The target is a regulatory protein involved in cell division, and the sequence used here may represent a single domain of it. The binding site has two parts: a set of β-strands with their adjoining loops, and a largely hydrophobic face of the C-terminal helix.

Target sequence: MDITLEQPARARLITADEQELPASATLRYSSADPLAVHIEFPAEVSLDGECVTWTFARSLLAEGLRGPAGDGDVHIWPCGRARTVLEFHSPYGLALLRFDSSALRRFLMRSHAVVAVGQEDVGSAVDEGLSALFGSV

Starting binder, a 90-residue miniprotein: MRIELSATPEEVTFKLEHKGEERVIRIPIYEVLLERVVEALRELLKGVELSEEEKEELRRQAREVADDGLMIAKQLGYEEGYEGLNSRKR

Co-folded model of the target and the binder:
Amino acid sequence: MDITLEQPARARLITADEQELPASATLRYSSADPLAVHIEFPAEVSLDGECVTWTFARSLLAEGLRGPAGDGDVHIWPCGRARTVLEFHSPYGLALLRFDSSALRRFLMRSHAVVAVGQEDVGSAVDEGLSALFGSV
Amino acid sequence: MRIELSATPEEVTFKLEHKGEERVIRIPIYEVLLERVVEALRELLKGVELSEEEKEELRRQAREVADDGLMIAKQLGYEEGYEGLNSRKR
Repeated sequence: MDITLEQPARARLITADEQELPASATLRYSSADPLAVHIEFPAEVSLDGECVTWTFARSLLAEGLRGPAGDGDVHIWPCGRARTVLEFHSPYGLALLRFDSSALRRFLMRSHAVVAVGQEDVGSAVDEGLSALFGSV
Repeated sequence: MRIELSATPEEVTFKLEHKGEERVIRIPIYEVLLERVVEALRELLKGVELSEEEKEELRRQAREVADDGLMIAKQLGYEEGYEGLNSRKR
């Protein structure tokens, strides 16, 4: 049985001219995808006018709260003592969203109650696929 | 016979050396899914018989490479959709 955590979060979209626009986000974590967190953004922050969800490692979020982290399409860094910036690289451009660090830390803490750090298990699905491949009887 | 599975930020590689022949299948990291890993293994092993020891070693390596590849993909991050990580590599 899968357990899903949802947490609304307020963010500020930082534009290229350094203006800030309010944005609502929903943070999600599921025991069905225990390595990752999901952040859903409303259409206002999406260049194609649709709600968009970004998926990235739970550990990346934890690292980014402590210092600059990320080598791909998601980069995270603290911005002062109380804020954290998430940078998203999409085919439509670069988006910078600033969150309260405390909201992100609270979300992480709650996610650890769903699946503790070190208890993320994705390998069992591979074992099942291989059993079918080998035809074990 | 020699089987080697590995994952890097660029790709997951499946290599088989058998009777002087080498088969290599690569999956770009942005396309890594559990189904793709299993299908790559099915193709890699087509027409090959494995001992029980070789099957067990393959299970161990396949689990590790899937864990590593999925984690690498999540560490890079991606926009969710039909294409998954494809939005980065086009």

All structures, and the direction of every change in binding, are computational predictions that no measurement has confirmed.

In the starting model, binder residues from helix 1, the following loop and the first part of helix 2 lie against the target's C-terminal helix, from G123 to F134. Binder residues 74 to 80 run along the strands and form backbone hydrogen bonds with target T53, T55, A57, D73 and V74. Each design below carries one substitution and is compared with the reference, meaning the best binder up to that point, initially the starting sequence.

Design 1 carries E79S, at a loop glutamate that rests against target V52 and W54. Predicted binding is weaker. The variant cannot be placed reliably on the target, so its contacts are unknown, although serine may be too small to cover the tryptophan.

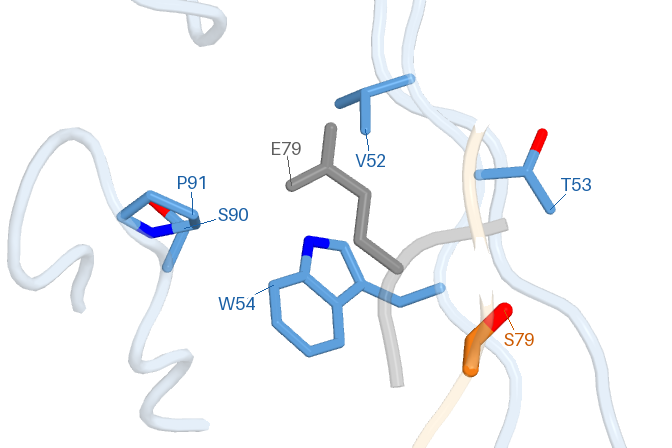
E79S overlaid on the reference pose near target V52, W54 and P91, with the old side chain in gray, the new one in orange and target residues in blue. Here and below, any dashes link polar atoms that lie close in one sampled model; the text follows the consensus of the predictions, so the two can differ.

Design 2 introduces L76Q at the end of helix 2, where leucine touches target G72 and forms backbone hydrogen bonds with D73 and V74. The modelled interface is about as good as before. Glutamine loses the G72 contact but keeps the hydrogen bonds, and binder E83 now meets target Y92. The main chain probably matters more here than the side chain.

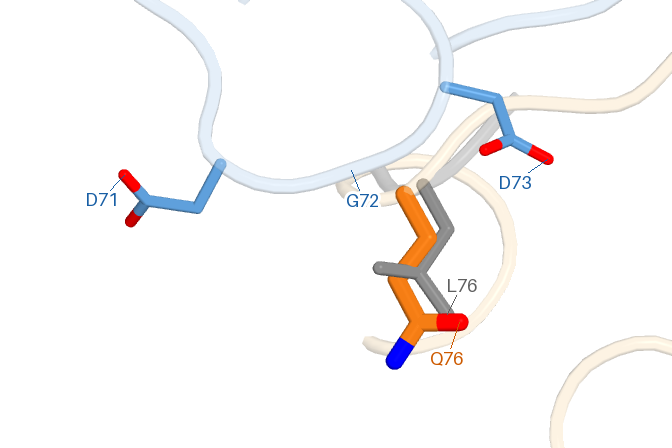
L76Q beside target D71, G72 and D73.

In design 3, G77N adds a side chain to a loop glycine that only grazes target W54, T55, F56, D73 and V74. The result is a predicted loss, with no dependable model of the complex. Glycine may allow a backbone conformation or a close approach that asparagine cannot match.

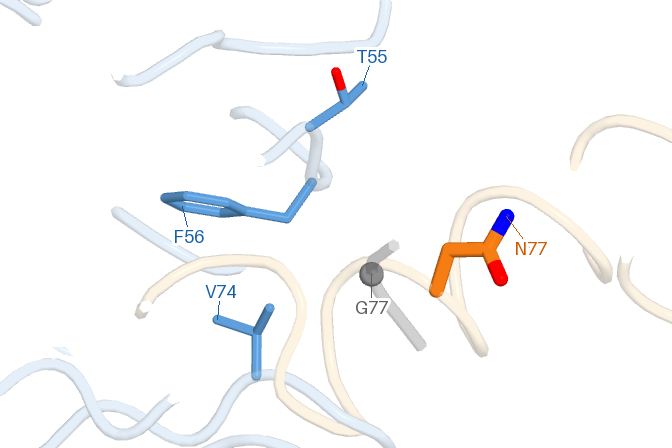
G77N overlaid on the reference pose, with target T55, F56 and V74.

Design 4, E79D, shortens the acidic side chain lying on target V52 and W54 by one methylene. Predicted binding is essentially unchanged. Aspartate retains W54 but no longer reaches V52, which suggests that the valine contact is dispensable.

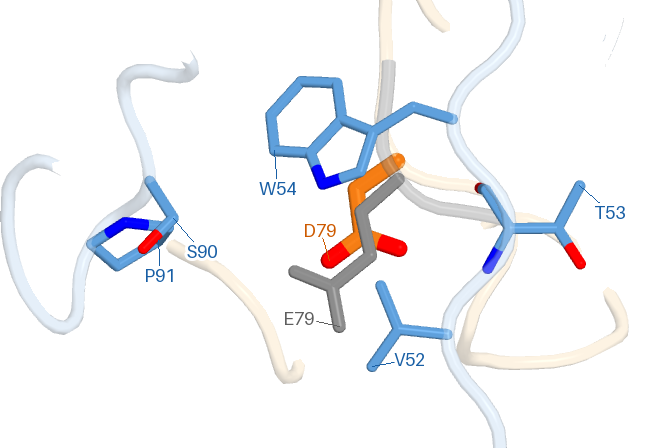
E79D near target V52, W54 and P91.

Design 5 makes the substitution Y78S in a loop residue that both lies against target T55 and pairs with its backbone. The modelled interface deteriorates, and the binder's placement becomes uncertain. Serine could in principle make the same backbone bond, so the missing ring, which may cover T55 and steady the loop, is the likely cause.

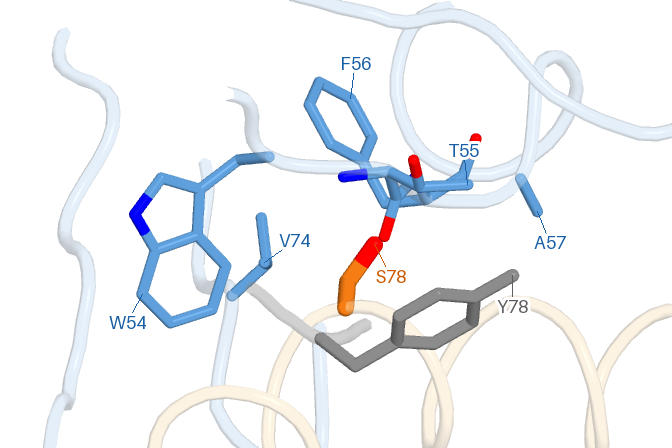
Y78S overlaid on the reference pose, with target W54 to A57 and V74.

In design 6, E79L exchanges the glutamate next to target V52 and W54 for a branched hydrocarbon. A predicted loss follows, and no trustworthy bound arrangement emerges. Nonpolar neighbours are apparently not enough to make leucine suit this position.

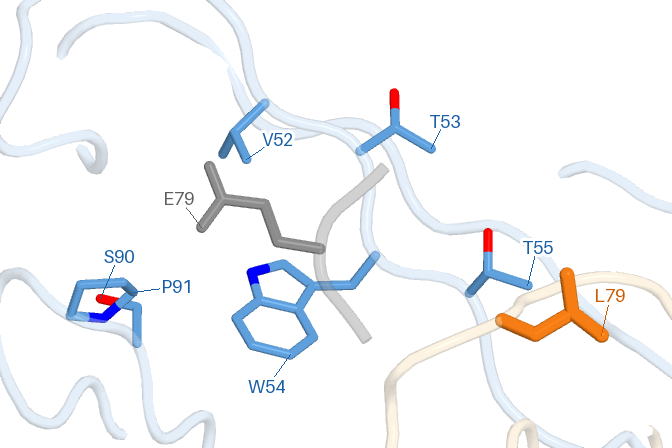
E79L overlaid on the reference pose, with target V52 to T55, S90 and P91.

Design 7, E80Q, removes the charge from a loop residue that touches target T53 and hydrogen bonds to it through the backbone. There is no clear predicted gain or loss. The backbone bond survives without the packing contact, and the binder shifts, bringing its L85 onto target F41 and its E83 against the similarly charged target D48. The glutamate's charge seems to contribute little.

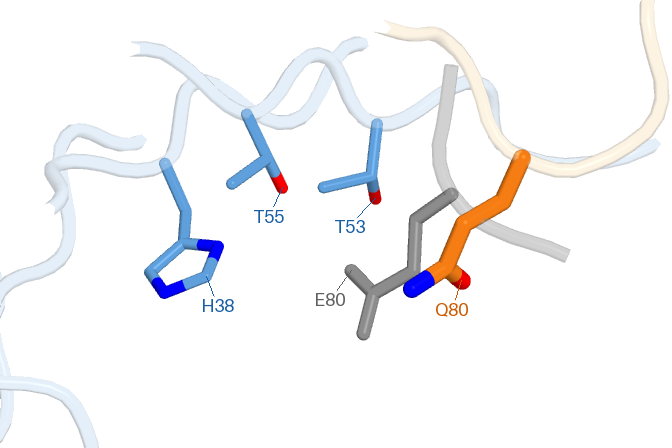
E80Q with target H38, T53 and T55.

Design 8 places Q75I in helix 2, where glutamine contacts target A57 and hydrogen bonds to S59. Predicted binding weakens, and the complex is too uncertain for contacts to be assigned. Isoleucine cannot form that side-chain hydrogen bond, and its β-branching may also fit the helix poorly.

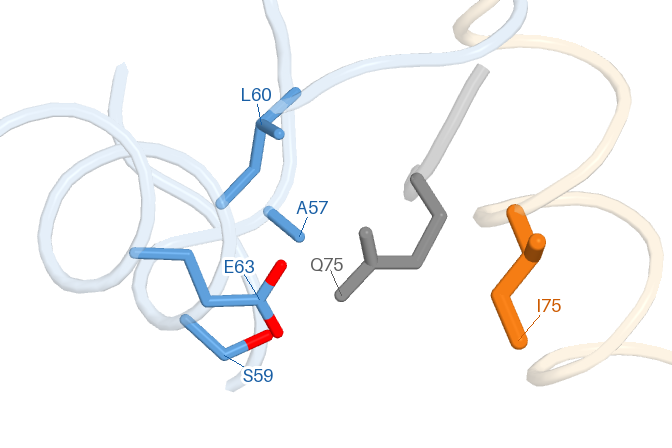
Q75I overlaid on the reference pose, with target A57, S59, L60 and E63.

In design 9, R63M replaces a helix 2 arginine that lies over target G123 and forms a salt bridge with D127. The modelled interface holds roughly level. Methionine lies along target G123, V126 and D127, binder R59 takes up a salt bridge with D127, and binder E79 comes near the acidic target D48. The added packing and the replacement ion pair plausibly offset the lost charge.

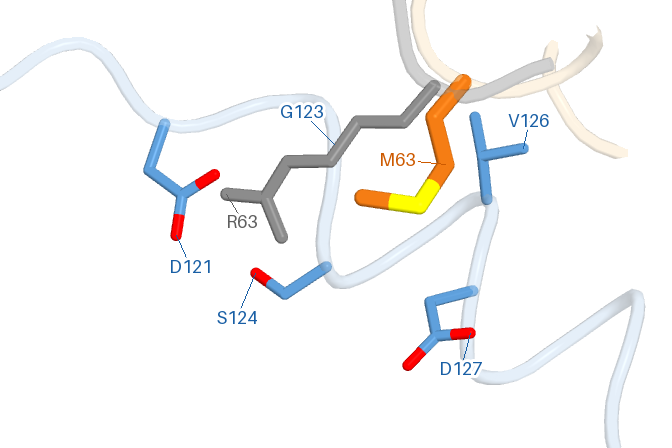
R63M against target G123, V126 and D127.

Design 10, D67R, reverses the charge of a helix 2 aspartate that scarcely reaches target V122 and G123. The predicted gain is large. Arginine settles against V122, probably because its long aliphatic stem spans a gap that aspartate cannot, and a positive charge may also suit this acidic stretch of the target. Design 10 becomes the reference, and D67R is carried forward.

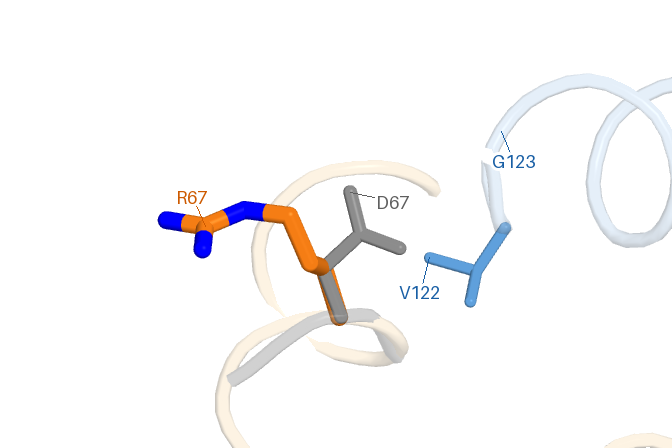
D67R beside target V122 and G123.

Design 11 adds L50F in the loop between helices 1 and 2, where leucine contacts target F134. Predicted binding is much stronger. Phenylalanine keeps that partner, while binder L34 gains contact with target V122, binder V38 gains target A125 and V126, and binder R42 leaves target L133. The aromatic pairing may seat helix 1 better along the target helix. This design, with D67R and L50F, is the new reference.

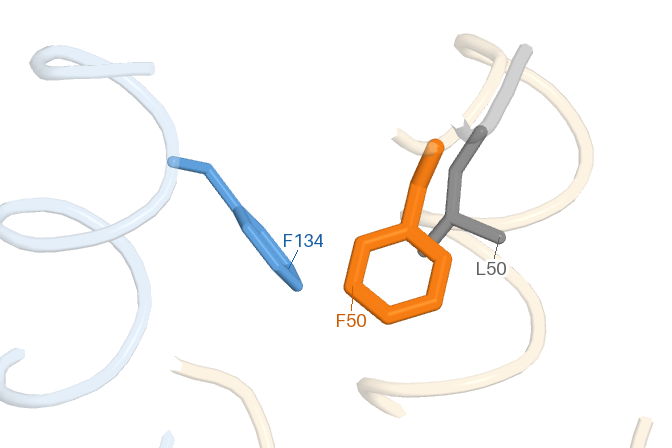
L50F with target F134.

In design 12, E80T puts a β-branched residue at the position that touches target T53 and pairs with its backbone. Predicted binding stays about the same. The backbone bond persists, binder Y82 moves from target P91 to D48, and binder E83 also approaches D48. As with glutamine, the main chain appears to supply what this position needs.

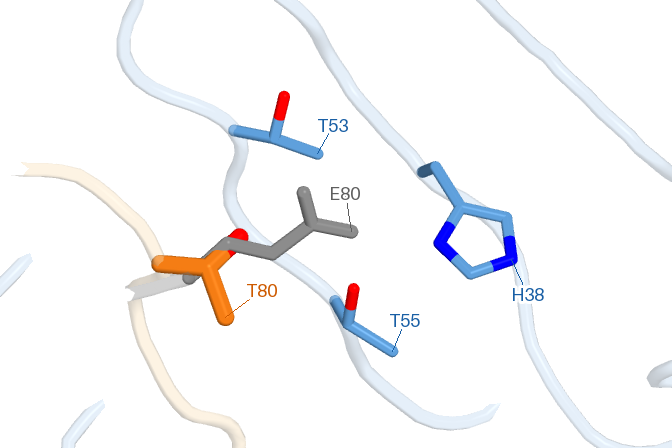
E80T with target H38, T53 and T55.

Design 13, Q75E, converts the amide that contacts target A57 and S59 into a carboxylate of similar shape. The modelled interface deteriorates. Glutamate only brushes target A57 and L60 and makes no bond to S59, while binder R59 loses its links to target D127 and S131. Together with Q75I, this points to a need for the neutral amide, and nearby target E63 may additionally repel an acid.

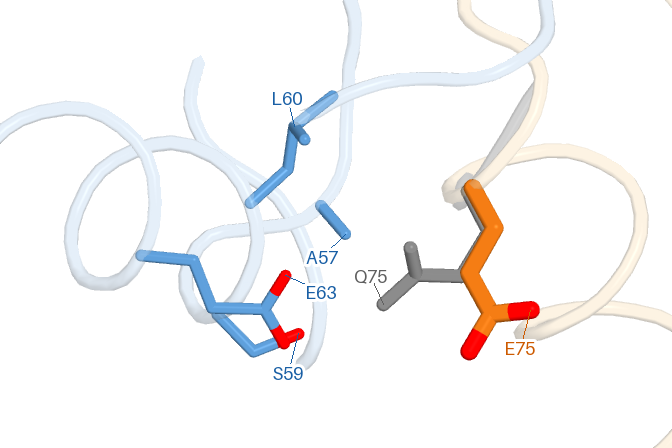
Q75E near target A57, S59, L60 and E63.

Design 14 carries E79Y, an aromatic replacement for the glutamate on target V52 and W54. Little changes in predicted binding. Tyrosine keeps both contacts and extends to target S90 and P91, but binder Y82 loses target P91 and binder K74 loses target T55, so the effects may cancel. The contacts do not explain why aspartate and tyrosine are tolerated here while serine and leucine are not.

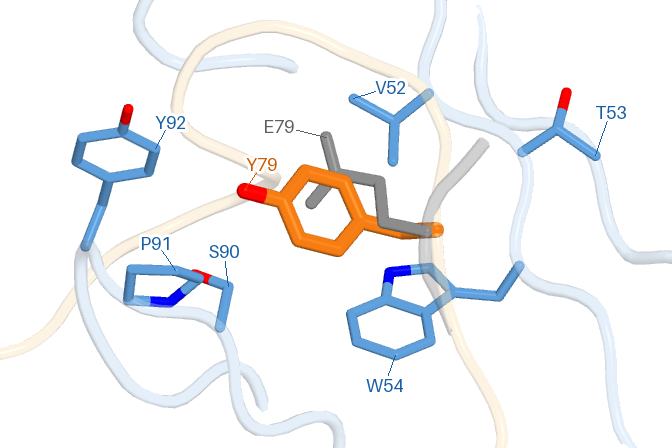
E79Y among target V52, W54, S90 and P91.

In design 15, R63T shortens the residue that, in the current reference, covers target G123 and V126 and forms an ion pair with D127. The outcome is a predicted loss. Threonine reaches only G123, and binder L34 parts from target V122. Since methionine is tolerated in the starting background, length probably matters more here than charge.

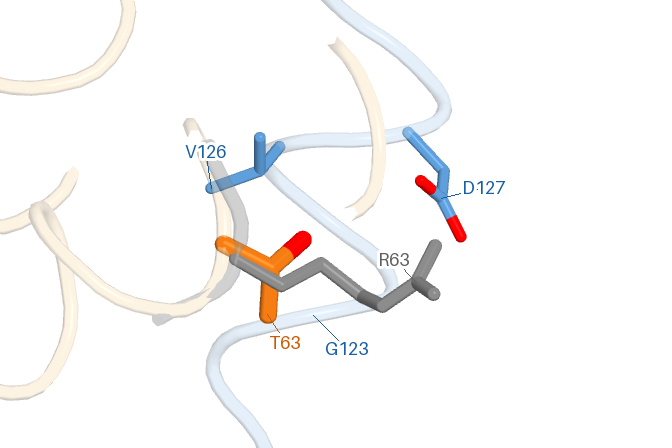
R63T with target G123, V126 and D127.

Design 16, F50I, swaps the ring that meets target F134 for a β-branched aliphatic group. Predicted binding is far weaker. Isoleucine makes no persistent contact with the target, and helix 1 changes partners: binder L34 moves from target V122 to V126, binder V38 moves from target A125 and V126 to G129, and binder R42 returns to target L133. This slip of about one helical turn supports the idea that F50 holds the helices in register.

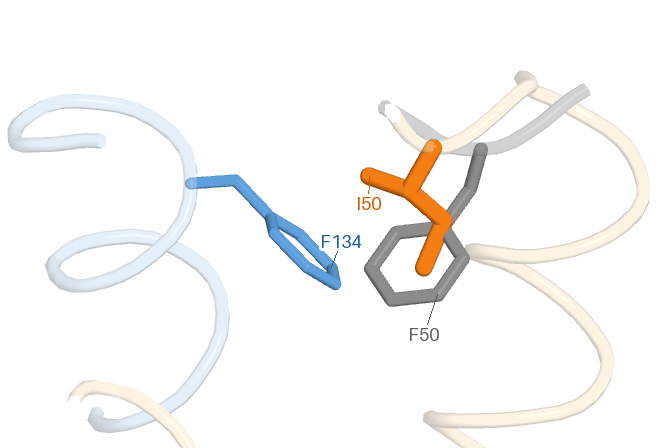
F50I with target F134.

Design 17 introduces K74Y in helix 2. The lysine forms a salt bridge with target D33, touches A36, T55 and A57, and pairs with the backbone of A57. The modelled interface improves. Tyrosine keeps the backbone bond, hydrogen bonds to D33 and spreads over target D33, L35, A36, T55, F56 and A57, while binder R67 gains contact with target L35. The ring likely fills this site more fully while its hydroxyl still offers the aspartate a partner. K74Y joins D67R and L50F in the reference.

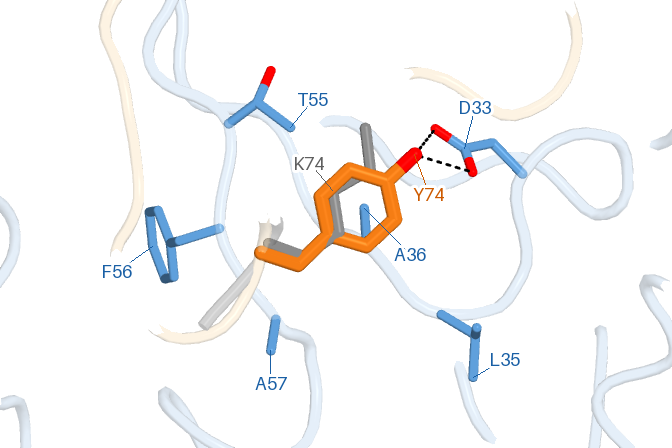
K74Y among target D33, L35, A36, T55, F56 and A57.

In design 18, L34F enlarges a helix 1 leucine that sits against target V122 and A125. A large predicted loss results. Phenylalanine touches the same residues, but binder V38 loses target A125, and the salt bridges from binder R59 to target D127 and from binder R67 to target E120 disappear. The bulkier ring may wedge the helices apart.

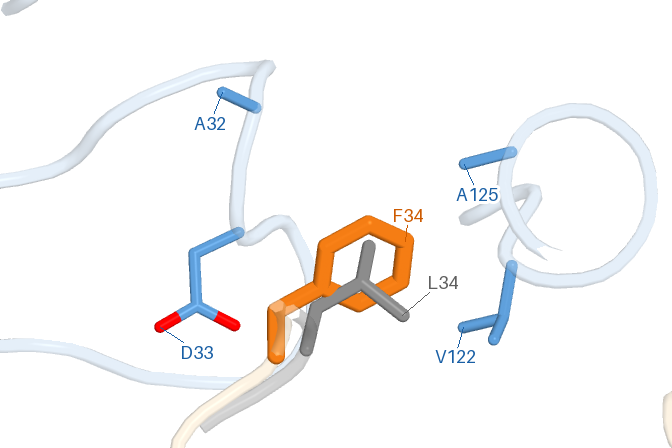
L34F near target A32, D33, V122 and A125.

The best of the series is design 17, which combines L50F, D67R and K74Y and has much stronger predicted binding than the starting sequence.

Its sequence: MRIELSATPEEVTFKLEHKGEERVIRIPIYEVLLERVVEALRELLKGVEFSEEEKEELRRQAREVARDGLMIAYQLGYEEGYEGLNSRKR

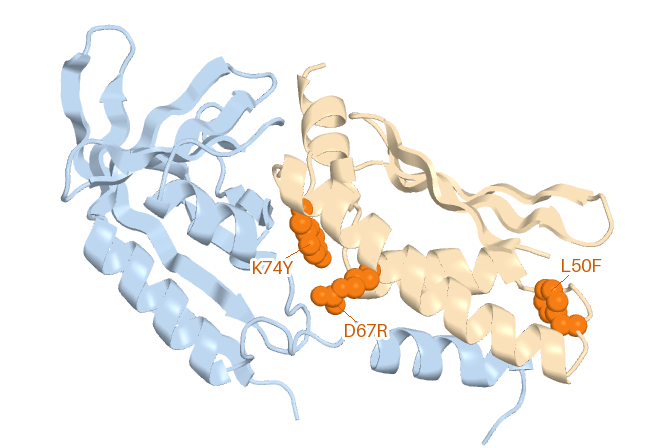
The complete complex of design 17, with the target in pale blue, the binder in pale orange and the side chains that differ from the start as orange spheres.

Along the target's C-terminal helix, the predictions favor phenylalanine at binder position 50 against target F134, and arginine at 67, which in the best model reaches target L35, V122 and E120. Binder position 63 appears to need a long side chain, arginine or methionine, that extends to target V126 and D127, and position 34 does better with leucine than with phenylalanine. Isoleucine at 50 and threonine at 63 are disfavored.

Along the strands, the predictions favor preserving the backbone hydrogen bonds of binder positions 74, 76, 78 and 80. The preferred binder residues are tyrosine at 74 for packing and a hydrogen bond to target D33, glutamine at 75 for target S59, glycine at 77, and tyrosine at 78 over target T55. Positions 76 and 80 accept the polar replacements tested, and 79 accepts glutamate, aspartate or tyrosine. The choices to avoid in this segment, on the modelled evidence, are isoleucine or glutamate at 75, asparagine at 77, serine at 78, and serine or leucine at 79.